The surface covered by our binder was a stretch of helices and a neighboring loop, mixing charged, polar and hydrophobic side chains. It belonged to an immunity protein 30 domain-containing protein from Sorangium cellulosum.

This was the target: MLTQTDSIVELVRSALSRPSDRALAVDVFRCLSEEDQKKLFPDLLALSCYAHGLSGEAIQLLMLLPRDWVTQNIEAHAENILRDATYEEYRMLIQVYAQLSPALARKLAERAVQSNDDDIKEAGEDYLAQGAGGVVGTS

And this was our starting point, an 81-residue minibinder: MDLEGLSDEEIAQLIDEVIRLTETATTEEEVQSTFRKARELERFYESIKGSRRRERLRPFFRRLRRASVQFYLRNWRYLPY

Co-folded model of the target and the binder:
């Protein structure tokens, strides 16, 4: 029982789920080992998919991870989000992909445009109409 | 703002106005104010109990959500979490 709450990763995951604790959780994340940071990738990806103030910070933290590892892992984790997605999740996730590469973002946007769901199609069309501009989380 | 007393037509007009604000806001104060207005409207929509009313308002709130996400992507540095 007690071993389930000993992990610093689990404490950070729990803190990320609470708005009042998220700023502290971000600070602690920066101090974690790379191995432990990778365990939080799904939580950071989920936070990145909504248009609120913490999503910019979540995207920046995702980009602290090794680029090759993120590129190899992002599509598998994104599928969990995309299954029940609306316009917002698709549109925001396309911008997360754009931080990795324009090709990856275009791939997801073109997938969205081919959907039978009008909201998902709009998310892809809106990205393609604007080009790669407006990348959240970059300075 | 008190949204509970507004008609569907008045809600739709307010949505159109907020969408225009998302297109014209330039200062940090304007951006923050516009975002708050959009969020209040979206919370109101989530609170609507009648399925018939929700159906009538859905096209307007779909436009608002689209505009709000695009607005966020242009302005995220000015926006509170």
């Amino acid at each position: 029982m007690l071993t389930q709450t000993d992990s610093i990763v689990e404490l950070v995951r729990s803190a990320l789920s609470r708005p009042s604790d998220r700023a502290l959780a971000v600070d602690v994340f920066r101090c974690l080992s790379e191995e432990d940071q990778k365990k939080l990738f799904p939580d950071l990806l989920a936070l990145s998919c909504y248009a609120h103030g913490l999503s910019g910070e979540a995207i920046q933290l995702l980009m602290l991870l090794p680029r090759d590892w993120v590129t190899q892992n992002i599509e598998a984790h994104a599928e969990n989000i995309l299954r029940d997605a609306t316009y917002e999740e698709y549109r925001m996730l396309i911008q997360v992909y754009a931080q990795l590469s324009p090709a990856l973002a275009r791939k997801l946007a073109e997938r969205a445009v081919q959907s039978n769901d009008d909201d998902i199609k709009e998310a892809g069309e809106d990205y393609l109409a604007q080009g790669a501009g407006g990348v959240v989380g970059t300075s | 703002m008190d949204l509970e007393g507004l008609s569907d037509e008045e809600i739709a007009q307010l949505i159109d106005e907020v969408i225009r604000l998302t297109e014209t806001a330039t200062t940090e104060e304007e951006v923050q104010s516009t975002f708050r207005k959009a969020r209040e409207l979206e919370r109101f929509y989530e609170s609507i109990k009648g399925s018939r009313r929700r159906e009538r308002l859905r096209p307007f709130f779909r436009r608002l959500r689209r505009a709000s996400v695009q607005f966020y992507l242009r302005n995220w540095r000015y926006l509170p979490y």

All the structures and outcomes here came from computation, and no affinity was measured. The binder's third helix lay across the site, with Arg62, Arg65 and Arg66 facing target acids and Val69, Tyr72 and Leu73 gathered around the target's Met92. Each candidate carried mutations made to the best binder so far, the incumbent.

We began with S68R, V69I and N75Y, under which predicted binding improved. Ser68 had lacked a stable partner, whereas Arg68 made a hydrogen bond to the target's Tyr87 and a salt bridge to its Glu88. Ile69 kept valine's contacts with target Arg91 and Met92 but dropped those with Tyr87 and Glu88, and position 75 had no lasting contact either way. The binder also shifted, rearranging other salt bridges. No single mutation could take the credit, and all three were carried forward.

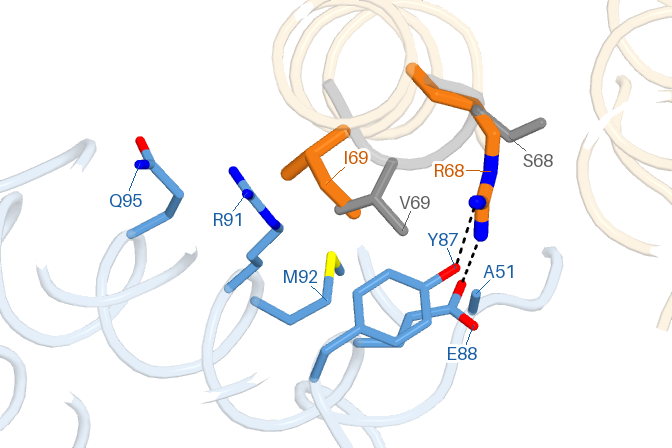
V69I and S68R near target Tyr87, Glu88, Arg91 and Met92, with old side chains gray, new ones orange and target residues blue. The close-ups each come from a single predicted structure, whose polar contacts are dashed; the text counts only contacts that most of the models share.

Computed scoring placed R58H, R65Q and R68L far below the incumbent. Between them, these arginines had paired with the target's Asp119, Glu122 and Glu88. The candidate could not be placed reliably, plausibly because so much complementary charge had gone at once.

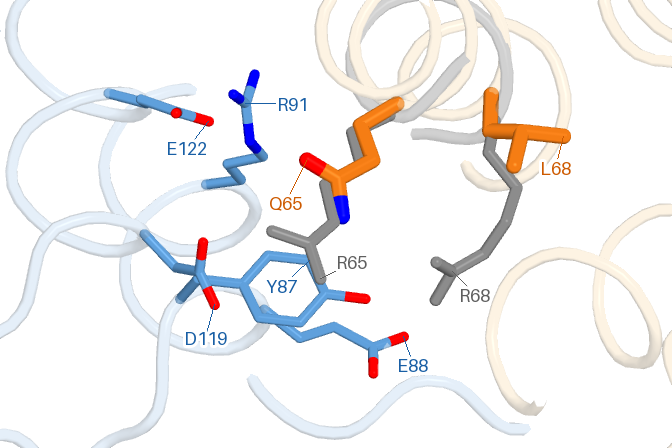
R65Q and R68L overlaid on the earlier pose, near target Tyr87, Glu88 and Asp119.

For R62K with R65P, the predicted outcome was a large loss. Arg62 had bridged to target Glu125 and Asp126, while Arg65 had rested against target Tyr87 and paired with Asp119. No trustworthy arrangement emerged. Lysine has less reach than arginine and proline disrupts helices, so either could have contributed.

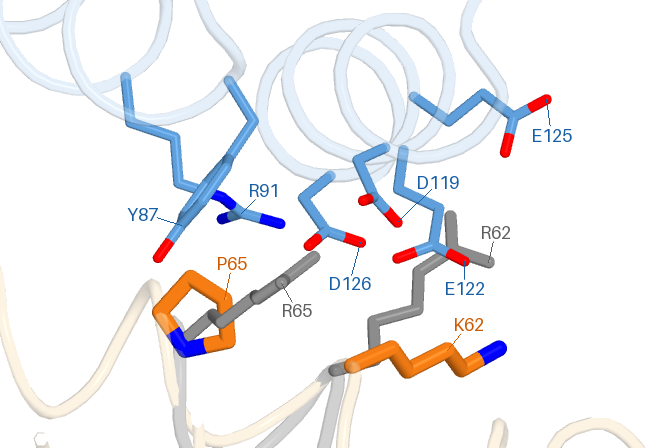
R62K and R65P overlaid on the earlier pose, near target Asp119, Glu125 and Asp126.

Under R58D, Y72H and R77V, modelled binding was severely impaired. The arginines had paired with target Asp119, Glu122 and Glu57, and Tyr72 had nestled against target Ala51 and Met92 while hydrogen-bonding to Ser55. The new contacts were uncertain, but an aspartate facing two acids probably invited repulsion, and histidine may have been too short to replace tyrosine.

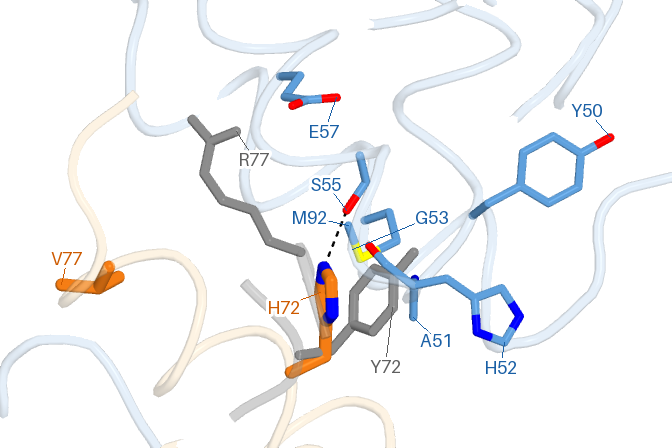
Y72H and R77V near target Ala51, Ser55, Glu57 and Met92.

Scoring of Q70S put it above the incumbent in predicted binding. Gln70 had only grazed the target's Gln95, and serine made no persistent contact, so the contacts did not explain the gain. Ser70 was carried forward.

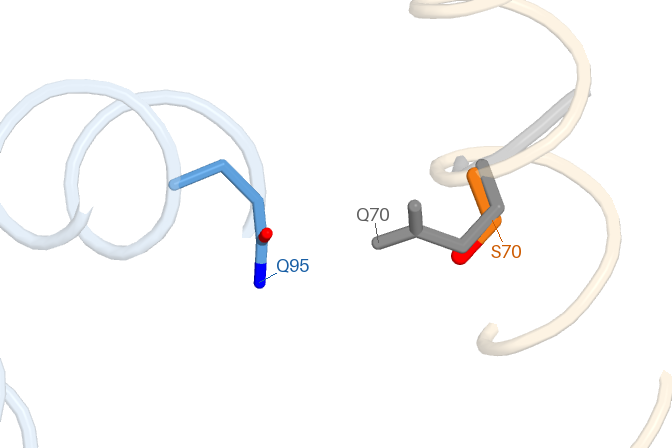
Q70S near target Gln95.

The computed outcome of E46L, R65N and R66M was a steep loss. Removing Glu46 from the binder's second helix might have eased repulsion from the target's Asp119. But the arginines that paired with target Asp119 and Asp126 went too, which probably outweighed any relief, and the candidate found no convincing position.

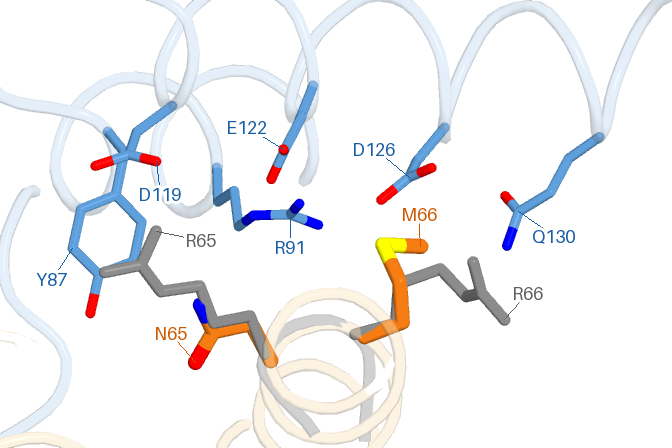
R65N and R66M overlaid on the earlier pose, near target Tyr87, Asp119 and Asp126.

With L73I and R77M, predicted binding was greatly weakened. Leu73 had touched both Met92 and Gln95 on the target, but isoleucine kept only Gln95. Met77 lost arginine's faint contact with target Gln60. Meanwhile, the binder's Tyr72 lost its hold on target Ser55 and Met92. Isoleucine branches close to the backbone, and that shape may have unsettled the neighboring packing, though it was not tested alone.

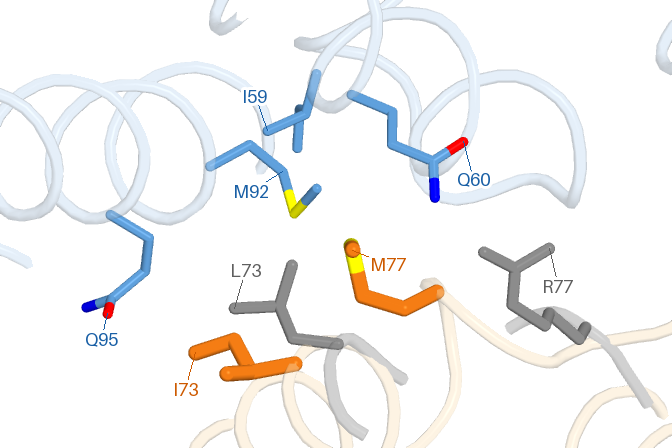
L73I and R77M near target Gln60, Met92 and Gln95.

The calculations ranked R66F with L73F above the incumbent. Phe66 gave up a salt bridge to target Asp126 but still lay against it, and also reached Gln130. Phe73 kept leucine's contacts with target Met92 and Gln95 and added Ile59. The broader rings plausibly covered the surface better, although their contributions could not be separated. Both joined the incumbent.

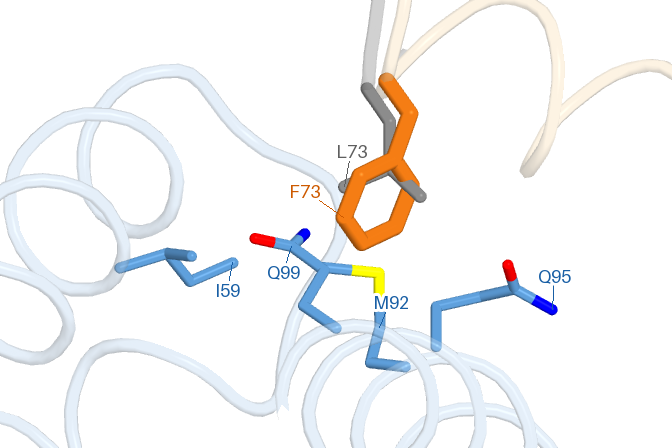
L73F near target Ile59, Met92 and Gln95.

For R65Y, R68P and F73E, the expected effect on engagement was a large loss. Gone were the arginines that bridged to target Asp119 and Glu88, and the ring that lay on its Ile59 and Met92. No dependable complex was found. Lost charge pairs, a proline within the helix and an acid facing hydrophobic side chains were all possible causes.

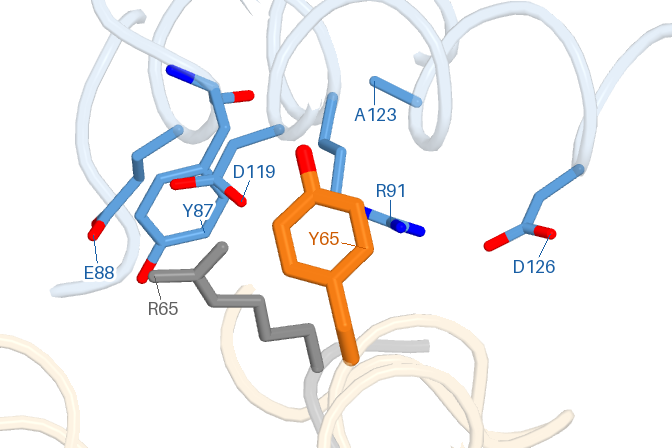
R65Y overlaid on the earlier pose, near target Tyr87, Arg91 and Asp119.

Binding under F66E and L79A was predicted to be much poorer. Phe66 had leaned on target Asp126 and Gln130, while Leu79 had no regular partner. The binder's placement became uncertain. Since arginine and phenylalanine had both been accommodated at 66, repulsion between glutamate and the target's Asp126 was a reasonable suspicion, though L79A could have mattered too.

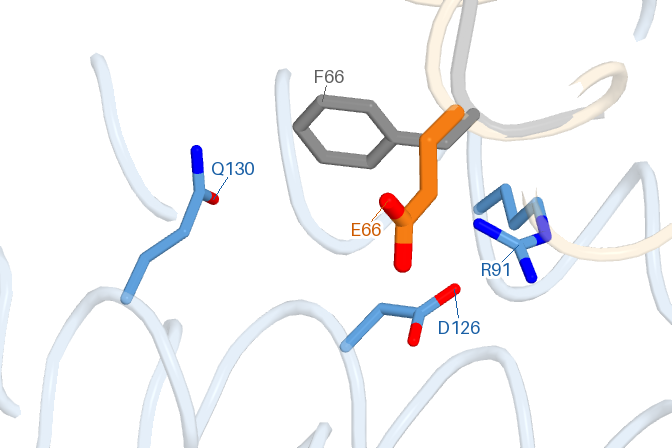
F66E overlaid on the earlier pose, near target Asp126 and Gln130.

Computed scoring of Y81F left it far below the incumbent. Tyr81, at the binder's very end, had sat against target Arg22, Leu54 and Glu57, with a hydrogen bond to Glu57. Phenylalanine lacks only the hydroxyl, yet no reliable placement survived, suggesting that this bond helped to anchor the tail.

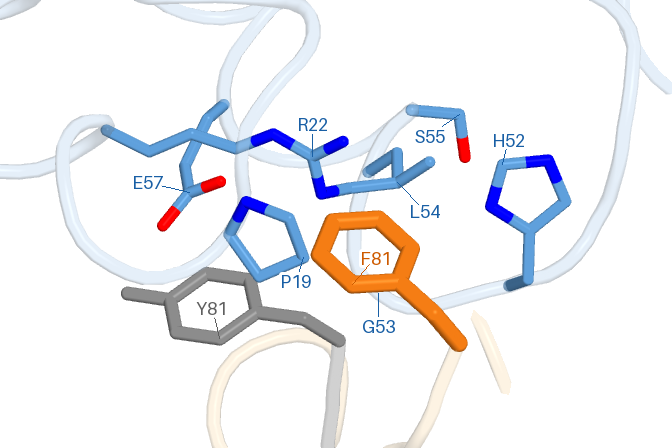
Y81F overlaid on the earlier pose, near target Arg22, Leu54 and Glu57.

The modelled outcome of R58N, R62E and Y81F was a heavy loss. The two arginines had engaged target Asp119, Glu122, Glu125 and Asp126, and this candidate had no well-defined fit. A neutral residue and an acid probably suited that patch poorly, but Y81F alone had already been enough for a large drop.

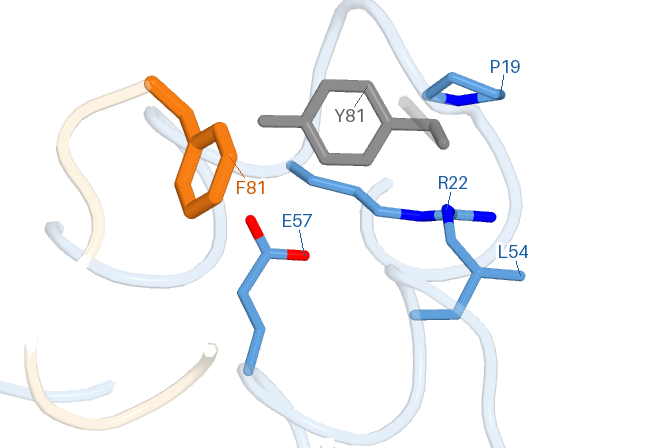
Y81F overlaid on the earlier pose, near target Pro19, Arg22, Leu54 and Glu57.

Under S70Q, predicted binding improved. Where serine had no steady partner, the restored glutamine just brushed target Gln95 and Gln130. This reversed an earlier favorable mutation, perhaps because Phe66 and Phe73 had since changed its surroundings in the binder, but such faint contacts explained little. Gln70 was kept.

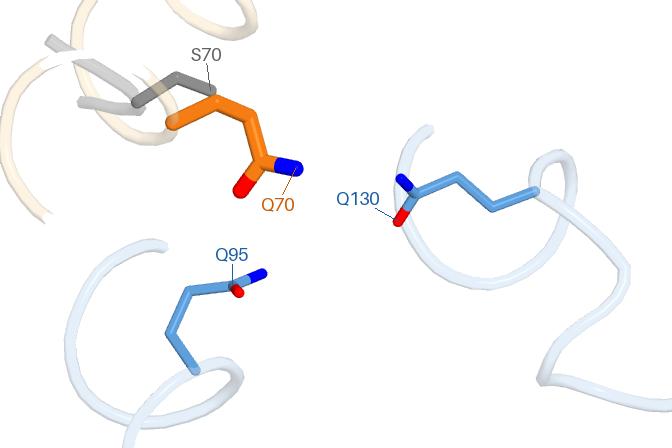
S70Q near target Gln95 and Gln130.

The prediction placed R58Y with I69L far below the incumbent. Arg58 had paired with target Asp119 and Glu122, and Ile69 had fitted against target Arg91 and Met92. Without a credible new complex, the missing charge was a likely cause, although leucine's different shape could also have contributed.

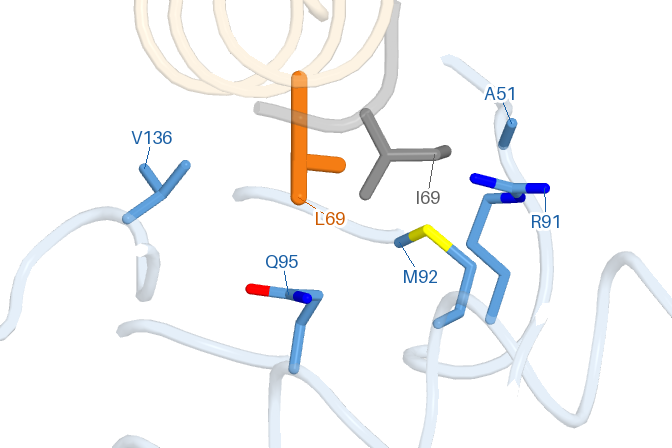
I69L near target Arg91 and Met92.

For R62K alone, the predicted outcome was a large loss. Arg62 had lain along target Glu122 while bridging to Glu125 and Asp126, and with lysine the binder could not be positioned with confidence. The charge was unchanged, so arginine's reach and its broad, forked tip probably mattered among these acids.

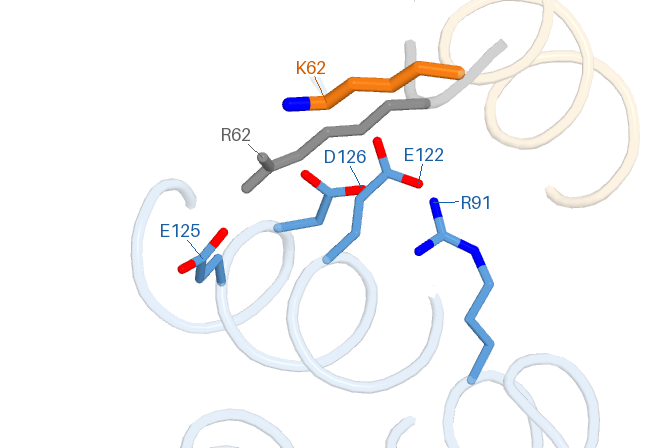
R62K near target Glu122, Glu125 and Asp126.

Under Y45R, computed binding was sharply impaired. Tyr45, on the binder's second helix, had scarcely reached target Asp119. Arginine might have paired with that acid, yet no secure arrangement appeared. The contacts did not account for this, though tyrosine may have supported the binder's own fold.

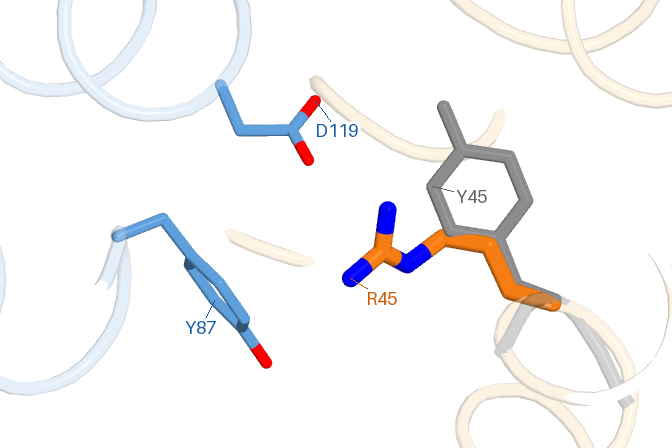
Y45R overlaid on the earlier pose, near target Tyr87 and Asp119.

The best design overall was therefore the incumbent established by S70Q. It differed from the start by R66F, S68R, V69I, L73F and N75Y, ranked far above it in predicted binding, and had a confidently modelled interface.

This was its sequence: MDLEGLSDEEIAQLIDEVIRLTETATTEEEVQSTFRKARELERFYESIKGSRRRERLRPFFRRLRFARIQFYFRYWRYLPY

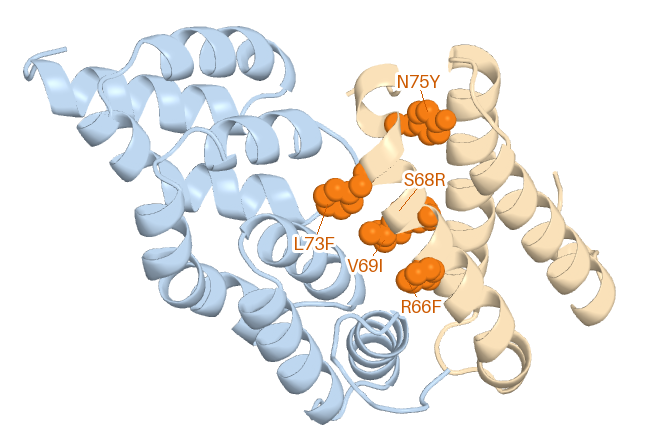
The whole final complex, with the target pale blue, the binder pale orange and side chains that differ from the start as orange spheres.

So what did this target want from a binder? The predictions favored a helix with arginines at 54, 58, 62, 65 and 68, facing the target's Glu88, Asp119, Glu122, Glu125 and Asp126. They also favored hydrophobic bulk, with Ile69, Tyr72 and Phe73 around target Met92, Phe66 against target Gln130, and Trp76 over target Gly56, Glu57 and Gln60. Two binder tyrosines combined packing with hydrogen bonds, Tyr72 to target Ser55 and Tyr81 to target Glu57. Among these contacts, the evidence was cleanest for Arg62 and Tyr81, which were each mutated alone, while Arg54 and Trp76 were never varied.

The predictions went against candidates that stripped away several arginines, put proline in the contact helix, placed acids at 58, 62, 66 or 73, or exchanged Tyr45 for arginine. They also argued for caution with seemingly conservative mutations, since lysine did not stand in for the binder's Arg62, nor phenylalanine for its Tyr81.